# Interface chemistry of a minibinder against Haze protective factor 1

An arginine projects from a loop of the target, Haze protective factor 1, and meets both acidic and hydrophobic side chains of an 80-residue minibinder.

Target sequence: MGVSTDRVSGTVEIDRSIFGIDESRRPGEPERPFWTDLPVDAGPVQVSHGTVLVRSEAQAHDVEVTLEMGAELSKPMGAEFELLGEWPYHSGSGDLVVCTIDGPEFSFAVPADSRFVLRVFRSGGASAAARFDELMGHQYPITGLEAYHFLFVPRA

Starting binder sequence: RRRRRGGDSEFDAVWREGYARLNRVARRNPDVEDAIDAYDELDDLFDEYEPIWDADRRAIVREIRDFIDEIIRELEERRR

Modelled complex:
């Protein structure tokens, strides 16, 4: 997998309904979970500085995750994707990592000390909880319920 | 380690019921750490009882359901 690209995709197996984006730890920094220090809010996406928390509608399943930097997506995402919102996002290190409760999954590089408007899109959210309830305990792995696109739009 | 289950035993049904109930409550809890703790408790509960399930099935089902109720009640009480 290429390291310095404007777009990366991966499948992540999430548990406890969460995954997120954090920055690589610098030497001397304490370990902390990516879900700490975020606003207490039940919404699907929380953002603070270089950290993103996503609350999936399904407790444990394989989620397709795409990160891209640019003014717009380089490839179509599909008609069923909905914009969840937009947030200011700041990266100090430029070394972003998609994380689950089990730790880091894959990396995405942006410029150090950069600022973005982060746009987050999701497919499947309206039906994912009900579909998960039908499949849970009957199928493993559970796939195809949700996919996410994170678009990092550079700011001046 | 959480087990992925397939089957139609009463244990499997109680397992699905417990997680379905917790999923609904945890989804609405703004405190992610409380939700994670509740899931960890539920995982531990099923890990403890699965090996002894066949010893006294009806009593164990009732006991598991009582613990599930308690886990969910505690999570709801922590909610703001």
């Amino acid at each position: 997998m290429g390291v310095s690209t404007d777009r990366v995709s991966g499948t992540v197996e999430i548990d406890r309904s969460i995954f997120g984006i954090d920055e690589s730890r610098r030497p001397g920094e304490p370990e902390r979970p990516f879900w700490t220090d975020l606003p207490v809010d039940a919404g699907p996406v929380q953002v603070s500085h270089g950290t993103v928390l996503v609350r999936s509608e399904a407790q444990a399943h394989d989620v397709e995750v795409t990160l891209e930097m640019g003014a717009e997506l380089s490839k179509p995402m599909g008609a069923e994707f909905e914009l969840l919102g937009e947030w200011p996002y700041h990266s100090g290190s430029g070394d972003l990592v998609v994380c689950t409760i089990d730790g880091p999954e894959f990396s995405f590089a942006v410029p150090a000390d950069s600022r973005f408007v982060l746009r987050v899109f999701r497919s499947g959210g309206a039906s994912a909880a009900a579909r998960f309830d039908e499949l849970m305990g009957h199928q493993y792995p559970i796939t195809g319920l949700e996919a996410y696109h994170f678009l990092f739009v550079p700011r001046a | 380690r959480r087990r992925r289950r397939g089957g139609d035993s009463e244990f499997d049904a109680v397992w699905r019921e417990g997680y379905a109930r917790l999923n609904r409550v945890a989804r609405r809890n703004p405190d992610v750490e409380d939700a994670i703790d509740a899931y960890d408790e539920l995982d531990d509960l099923f890990d403890e009882y699965e090996p002894i399930w066949d010893a006294d099935r009806r009593a164990i089902v009732r006991e598991i359901r009582d613990f599930i109720d308690e886990i969910i009640r505690e999570l709801e009480e922590r909610r703001r």

This arginine, target R16, forms salt bridges with D40 and D43 on the binder's second helix and lies against binder I36 and Y39. The binder's first helix runs past target M136, Q59 and E57, while the turn between the helices offers its backbone to target R55.

All structures and effects on binding described here come from computation, not from experiment. Each candidate is made from, and compared with, the best design so far, called the baseline.

## The turn and its flanking helices

With binder replacements P30D and E33A together, predicted binding stays about where it is. P30, in the turn, rests against target V40 and D41, whereas aspartate keeps only D41 and places like charges close together. Alanine at position 33, in the second helix, gives up the glutamate's packing and hydrogen bond with target W35. Both changes look unfavorable, so the contacts do not explain the neutral result. Neither is retained.

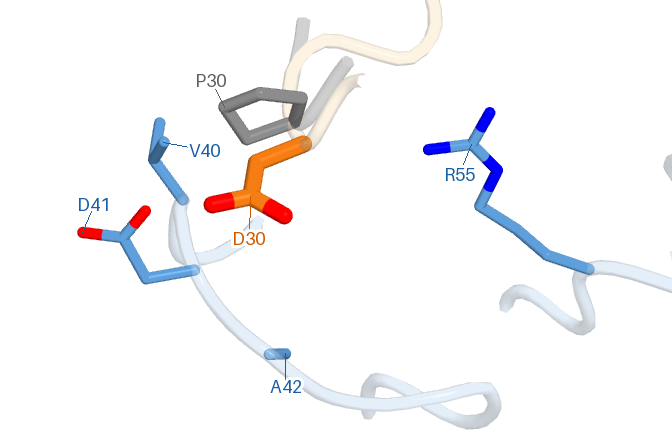
Binder P30D near target V40, D41, A42 and R55, with the old side chain in gray, the new one in orange and target residues in blue. Only one of the repeated predictions is pictured each time, with dashes for its possible hydrogen bonds; the discussion ignores those that don't recur across predictions.

With N29H and D37A in place, the binder is predicted to engage the target far worse than the baseline does. Binder N29 hydrogen-bonds to target R55 through its backbone, and D37, in the second helix, has no persistent target partner. The candidate cannot be placed reliably on the target, and this pair alone does not show which replacement is responsible.

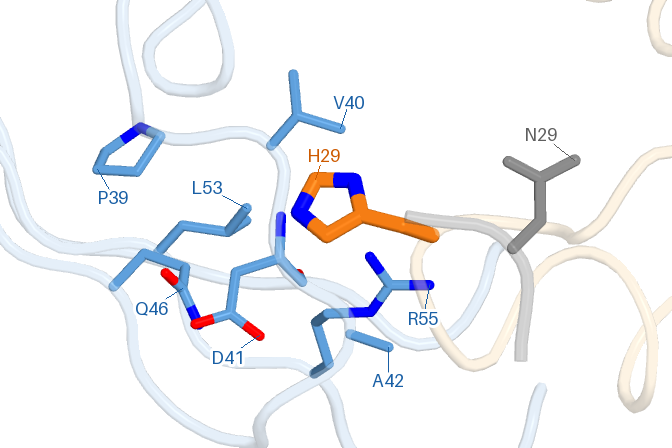
Binder N29H, superimposed on the earlier design's pose, near target V40, D41, L53 and R55.

The computed effect of binder I36Y on binding, judged against the baseline, is a large reduction. The isoleucine sits on the second helix among target R16, W35 and I101. No dependable arrangement emerges for the tyrosine variant. A plausible inference is that a space suited to a branched aliphatic group cannot accept a longer, rigid ring with a polar tip.

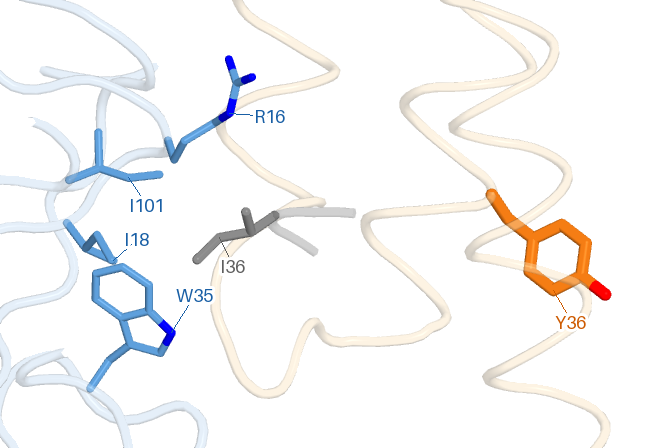
Binder I36Y, overlaid on the earlier pose, with target R16, I18, W35 and I101.

Predicted affinity following binder R16Y and V32D turns out much lower. The binder's own R16, in the first helix, lies along target M136, G137 and H138 and hydrogen-bonds to the histidine. Binder V32 nestles against target I18, W35 and R55. Burying a carboxylate in that largely nonpolar setting could be costly, but the new pose is uncertain, and losing the arginine may also matter.

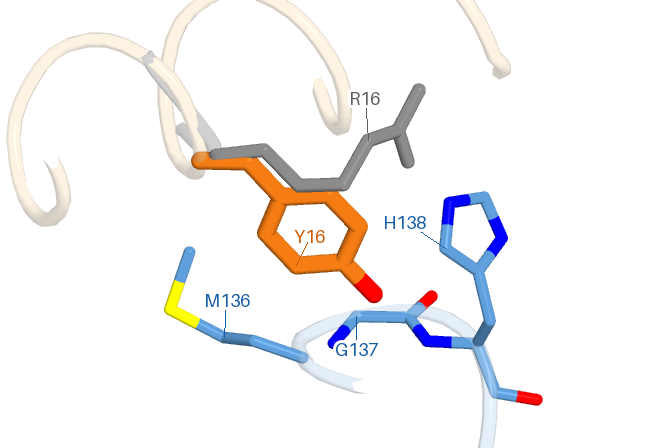
Binder R16Y, overlaid on the earlier pose, beside target M136, G137 and H138.

## The amino terminus, turn and second helix

When the binder carries R5K and D31S, modelled binding drops sharply. R5, in the amino-terminal loop, only grazes target G137 and H138, and D31, in the turn, only brushes target V40. Such marginal contacts do not account for the loss, and the candidate has no trustworthy pose to inspect. The starting design remains the baseline.

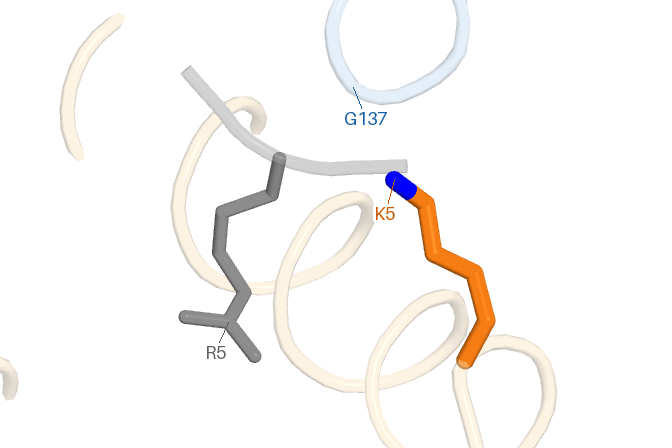
Binder R5K, superimposed on the earlier pose, near target G137.

With binder W15E and A35M in place, the target is predicted to be engaged better than by the baseline. Glutamate at position 15, in the first helix, relinquishes the tryptophan's contact with target M136. On the second helix, methionine reaches target R16, where alanine had no lasting contact, and binder R1 gains packing and a salt bridge with target D15. A flexible nonpolar chain may suit the arginine's hydrocarbon stem, although neither replacement is tested alone. Both enter the baseline.

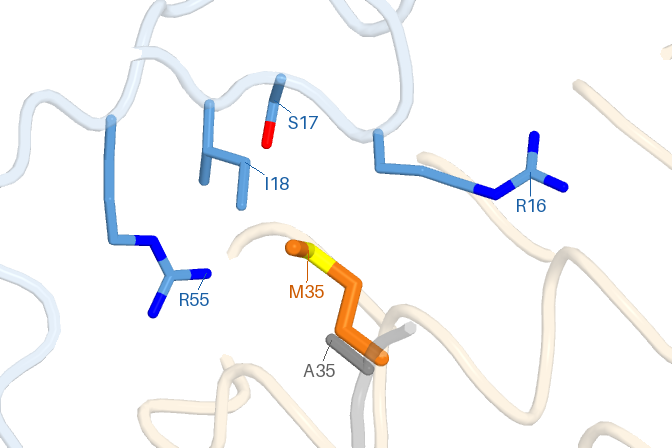
Binder A35M with target R16, S17, I18 and R55.

Judged against this new baseline, binder V32I brings a large reduction in computed binding. Valine here leans on target W35, whereas isoleucine holds no stable contact and the binder adopts a different pose. Since the replacement adds just one methylene group, the position appears sensitive to size and shape, and hydrophobicity alone seems insufficient. Valine stays.

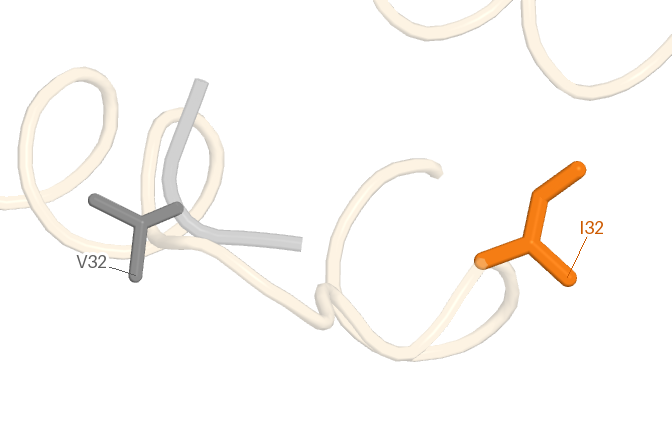
Binder V32I, with the old binder laid onto the new pose and no target residue near enough to draw.

Affinity following binder N29H alone is predicted to be higher. Histidine preserves the backbone hydrogen bond to target R55, while neighboring binder P30 loses its contact with target A42, so the contacts offer no clear reason for the gain. The earlier loss with N29H and D37A may therefore reflect D37A or the different background. H29 joins E15 and M35 in the baseline.

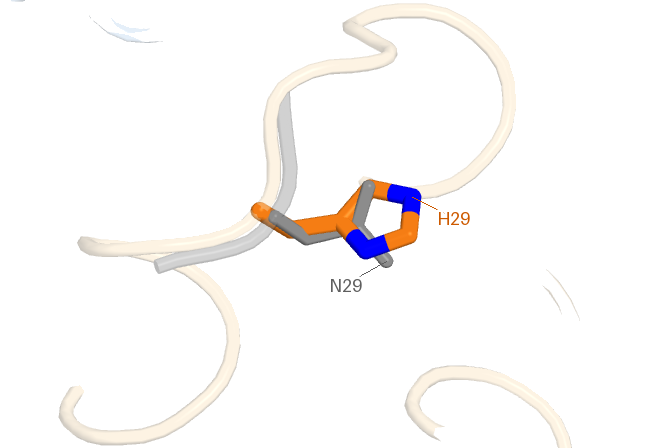
Binder N29H, with no target residue close enough to be shown.

On making binder R1K, predicted binding essentially stays put. The terminal arginine forms a salt bridge with target D102 in the current baseline, whereas lysine only skims target D15 and D102. Keeping a positive charge near these acids may be enough, or this end of the chain may contribute little. The baseline keeps arginine.

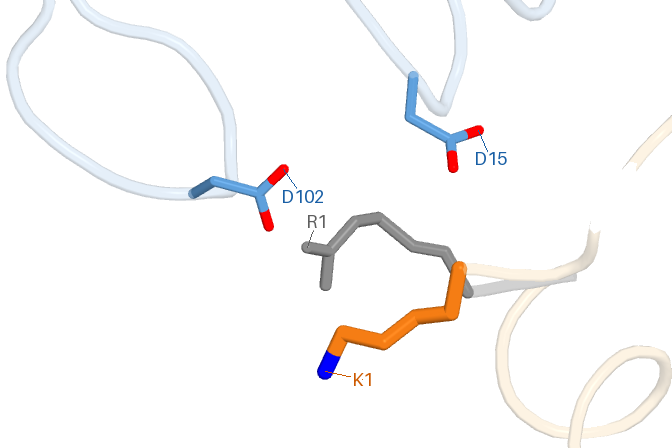
Binder R1K beside target D15 and D102.

## The first helix

With D12N in place, the binder is expected to engage the target about as well as the baseline does. Neither aspartate nor asparagine at this first-helix position makes a sustained target contact. Exchanging the charge for a similarly sized amide thus appears to matter little on its own, and the replacement is not adopted.

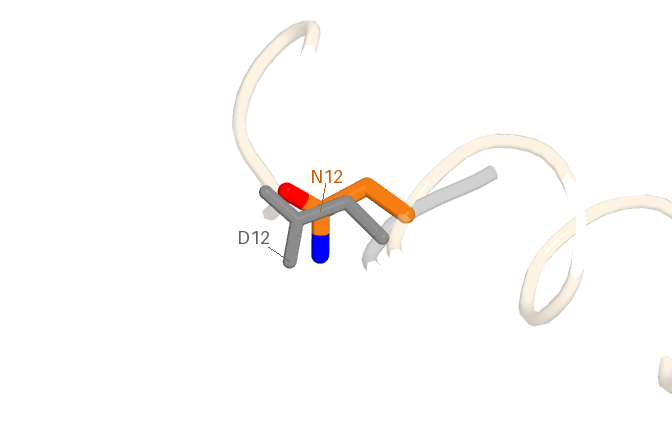
Binder D12N, with no target residue within drawing distance.

The modelled effect of binder N23Q on binding, relative to the baseline, is a reduction. Asparagine lies against target Q59. Glutamine keeps that contact and adds a hydrogen bond to the backbone of target E57, while binder R16 gains contact with target M136. These additions do not explain the decline. The longer side chain may pay a conformational cost that outweighs them.

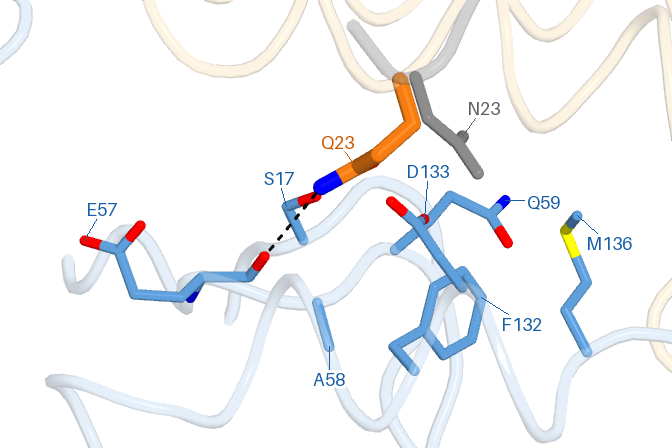
Binder N23Q among target residues including E57, A58, Q59 and M136.

Computed affinity following binder R27F comes out lower. The arginine hydrogen-bonds to the backbone of target E57, touches A129 and forms a salt bridge with D133, whereas phenylalanine merely rests on E57. Binder R4 and R28 gain salt bridges with target D15 and E57, respectively, but binder A26 loses its backbone hydrogen bond to target R55, and binder P30 and V32 part from target D41 and I18. The arginine's polar contacts, which a phenyl ring cannot reproduce, probably help seat the adjacent turn.

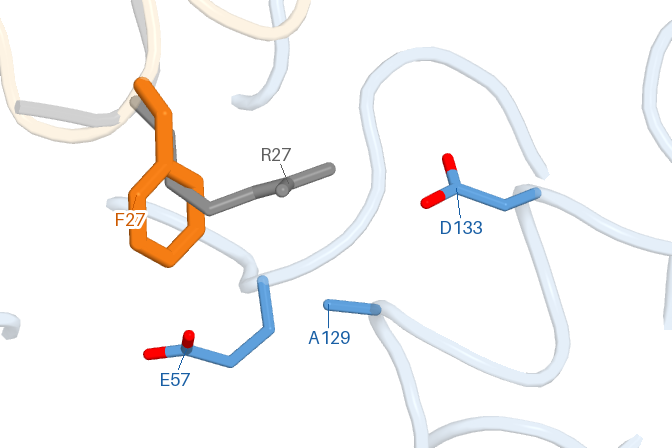
Binder R27F with target E57, A129 and D133.

## The acidic face of the second helix

With binder D43A, predicted binding goes down. Aspartate forms a salt bridge with target R16, which alanine scarcely reaches. Binder M35 also loses contact with that arginine, and the backbone hydrogen bond between binder G6 and target G137 disappears. The carboxylate may both complement the arginine's charge and hold it in position for nonpolar packing.

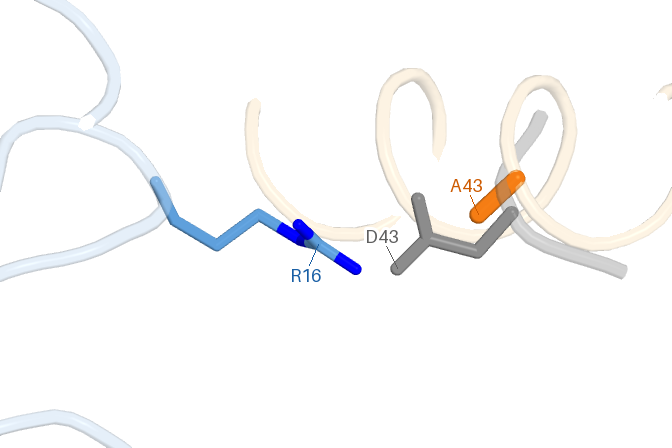
Binder D43A facing target R16.

## The first helix and adjoining loops

With D12N and N23Q together in the binder's first helix, modelled engagement of the target is far poorer than the baseline's. D12 has no regular partner and N23 contacts target Q59, but the new side chains cannot be assessed because the pose is unreliable. Separately, D12N is neutral and N23Q plainly unfavorable, so the larger loss suggests that their effects do not simply add.

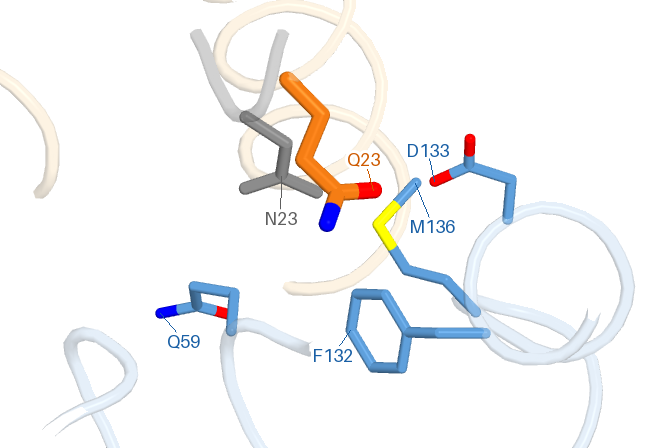
Binder N23Q, overlaid on the earlier pose, near target Q59, F132, D133 and M136.

Set against the baseline, the predicted effect of binder P30E is a steep reduction in binding. Proline contacts target V40 and D41, and its backbone hydrogen-bonds to target R55. The glutamate variant yields no convincing placement. A looser turn and repulsion from D41 are possible causes. However, P30D with E33A is tolerated in the starting design, so side-chain length or the surrounding sequence presumably matters too.

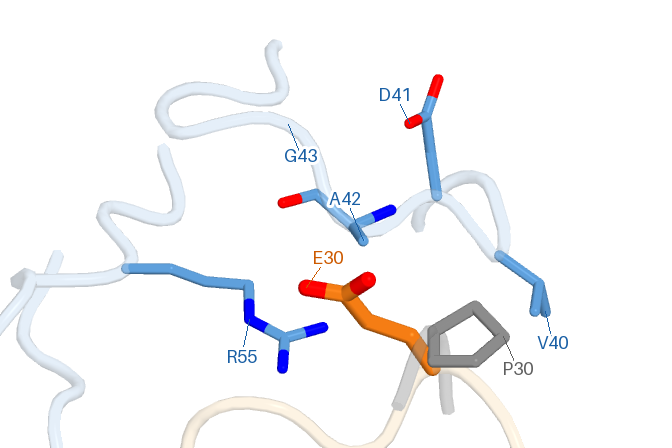
Binder P30E, superimposed on the earlier pose, with target V40, D41, A42 and R55.

Expected affinity following binder N23L proves much lower. Leucine still touches target Q59, but contacts lapse elsewhere: binder G6 loses its backbone hydrogen bond to target G137, binder R16 leaves target H138, and binder I36 leaves target R16. Taken with the glutamine result, this suggests that position 23 needs a side chain both short and polar for the wider interface to settle.

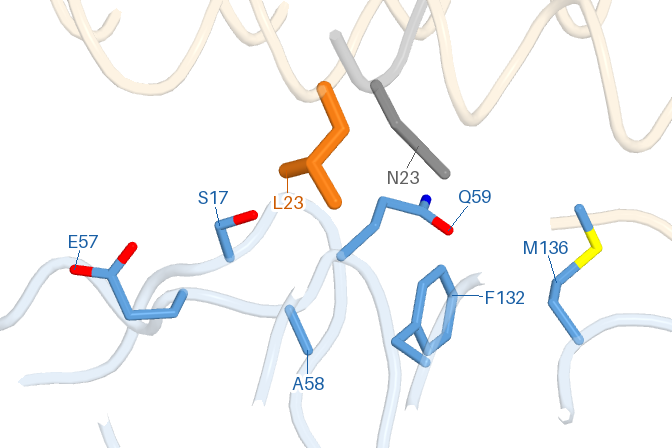
Binder N23L among target residues including E57, Q59, F132 and M136.

When binder R1K and N23Q are combined, computed binding falls. Lysine here maintains the salt bridge with target D102, and glutamine contacts target A58 and Q59 and hydrogen-bonds to the E57 backbone. Binder R16 gains packing with target M136 and a hydrogen bond to H138, while binder R27 shifts its salt bridge from target D133 to E57. The decline resembles that of N23Q alone, making glutamine the likelier cause. Neither replacement is kept.

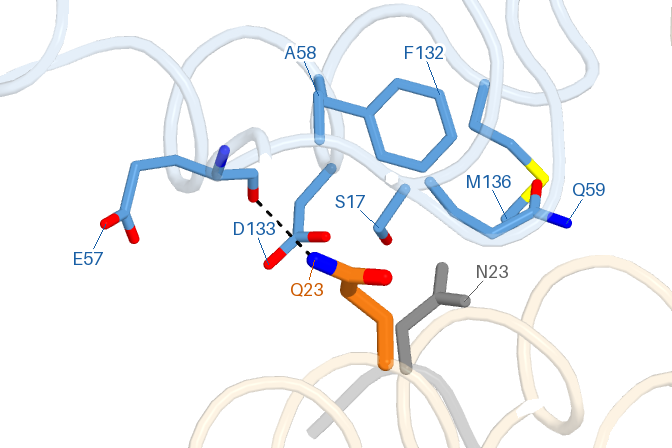
Binder N23Q with target residues including E57, A58, Q59 and D133.

## The interface as a whole

The best design overall carries W15E, N29H and A35M, and its predicted binding is far better than that of the starting design. Its interface is modelled with confidence.

Final binder sequence: RRRRRGGDSEFDAVEREGYARLNRVARRHPDVEDMIDAYDELDDLFDEYEPIWDADRRAIVREIRDFIDEIIRELEERRR

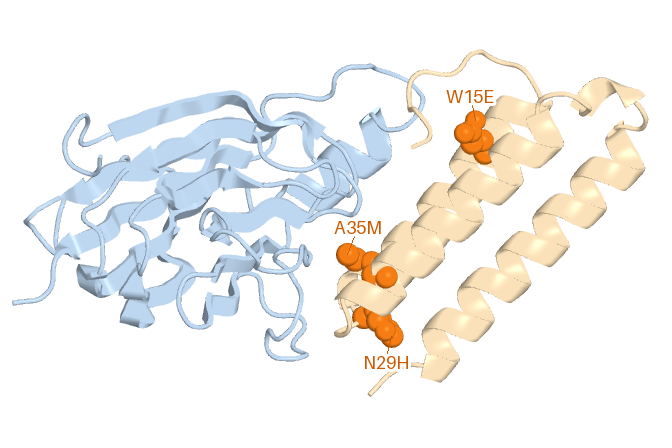
The whole final complex, with the target in pale blue, the binder in pale orange and side chains that differ from the start as orange spheres.

The predictions favor a binder that surrounds target R16 with acids at positions 40 and 43 and with nonpolar surface from M35, I36 and Y39. Beside target W35, they favor compact branched side chains, valine at binder position 32 and isoleucine at 36. M35 is supported only in combination with E15, and the roles of D40 and Y39 rest on modelled contacts alone.

On the binder's first helix, the preferred residues are a short amide at position 23, against target Q59, and arginine at 27, reaching target E57 and D133. The turn fares best with H29 and P30, presenting its backbone to target R55. The binder's amino-terminal loop lies along target G137 and Y140, and position 1 accepts either arginine or lysine.

The predictions argue against enlarging binder positions 32 or 36, using glutamine or leucine at 23, placing phenylalanine at 27 or glutamate at 30, and removing the acid at 43. They favor preserving the fit of both helices and the turn over adding a local contact.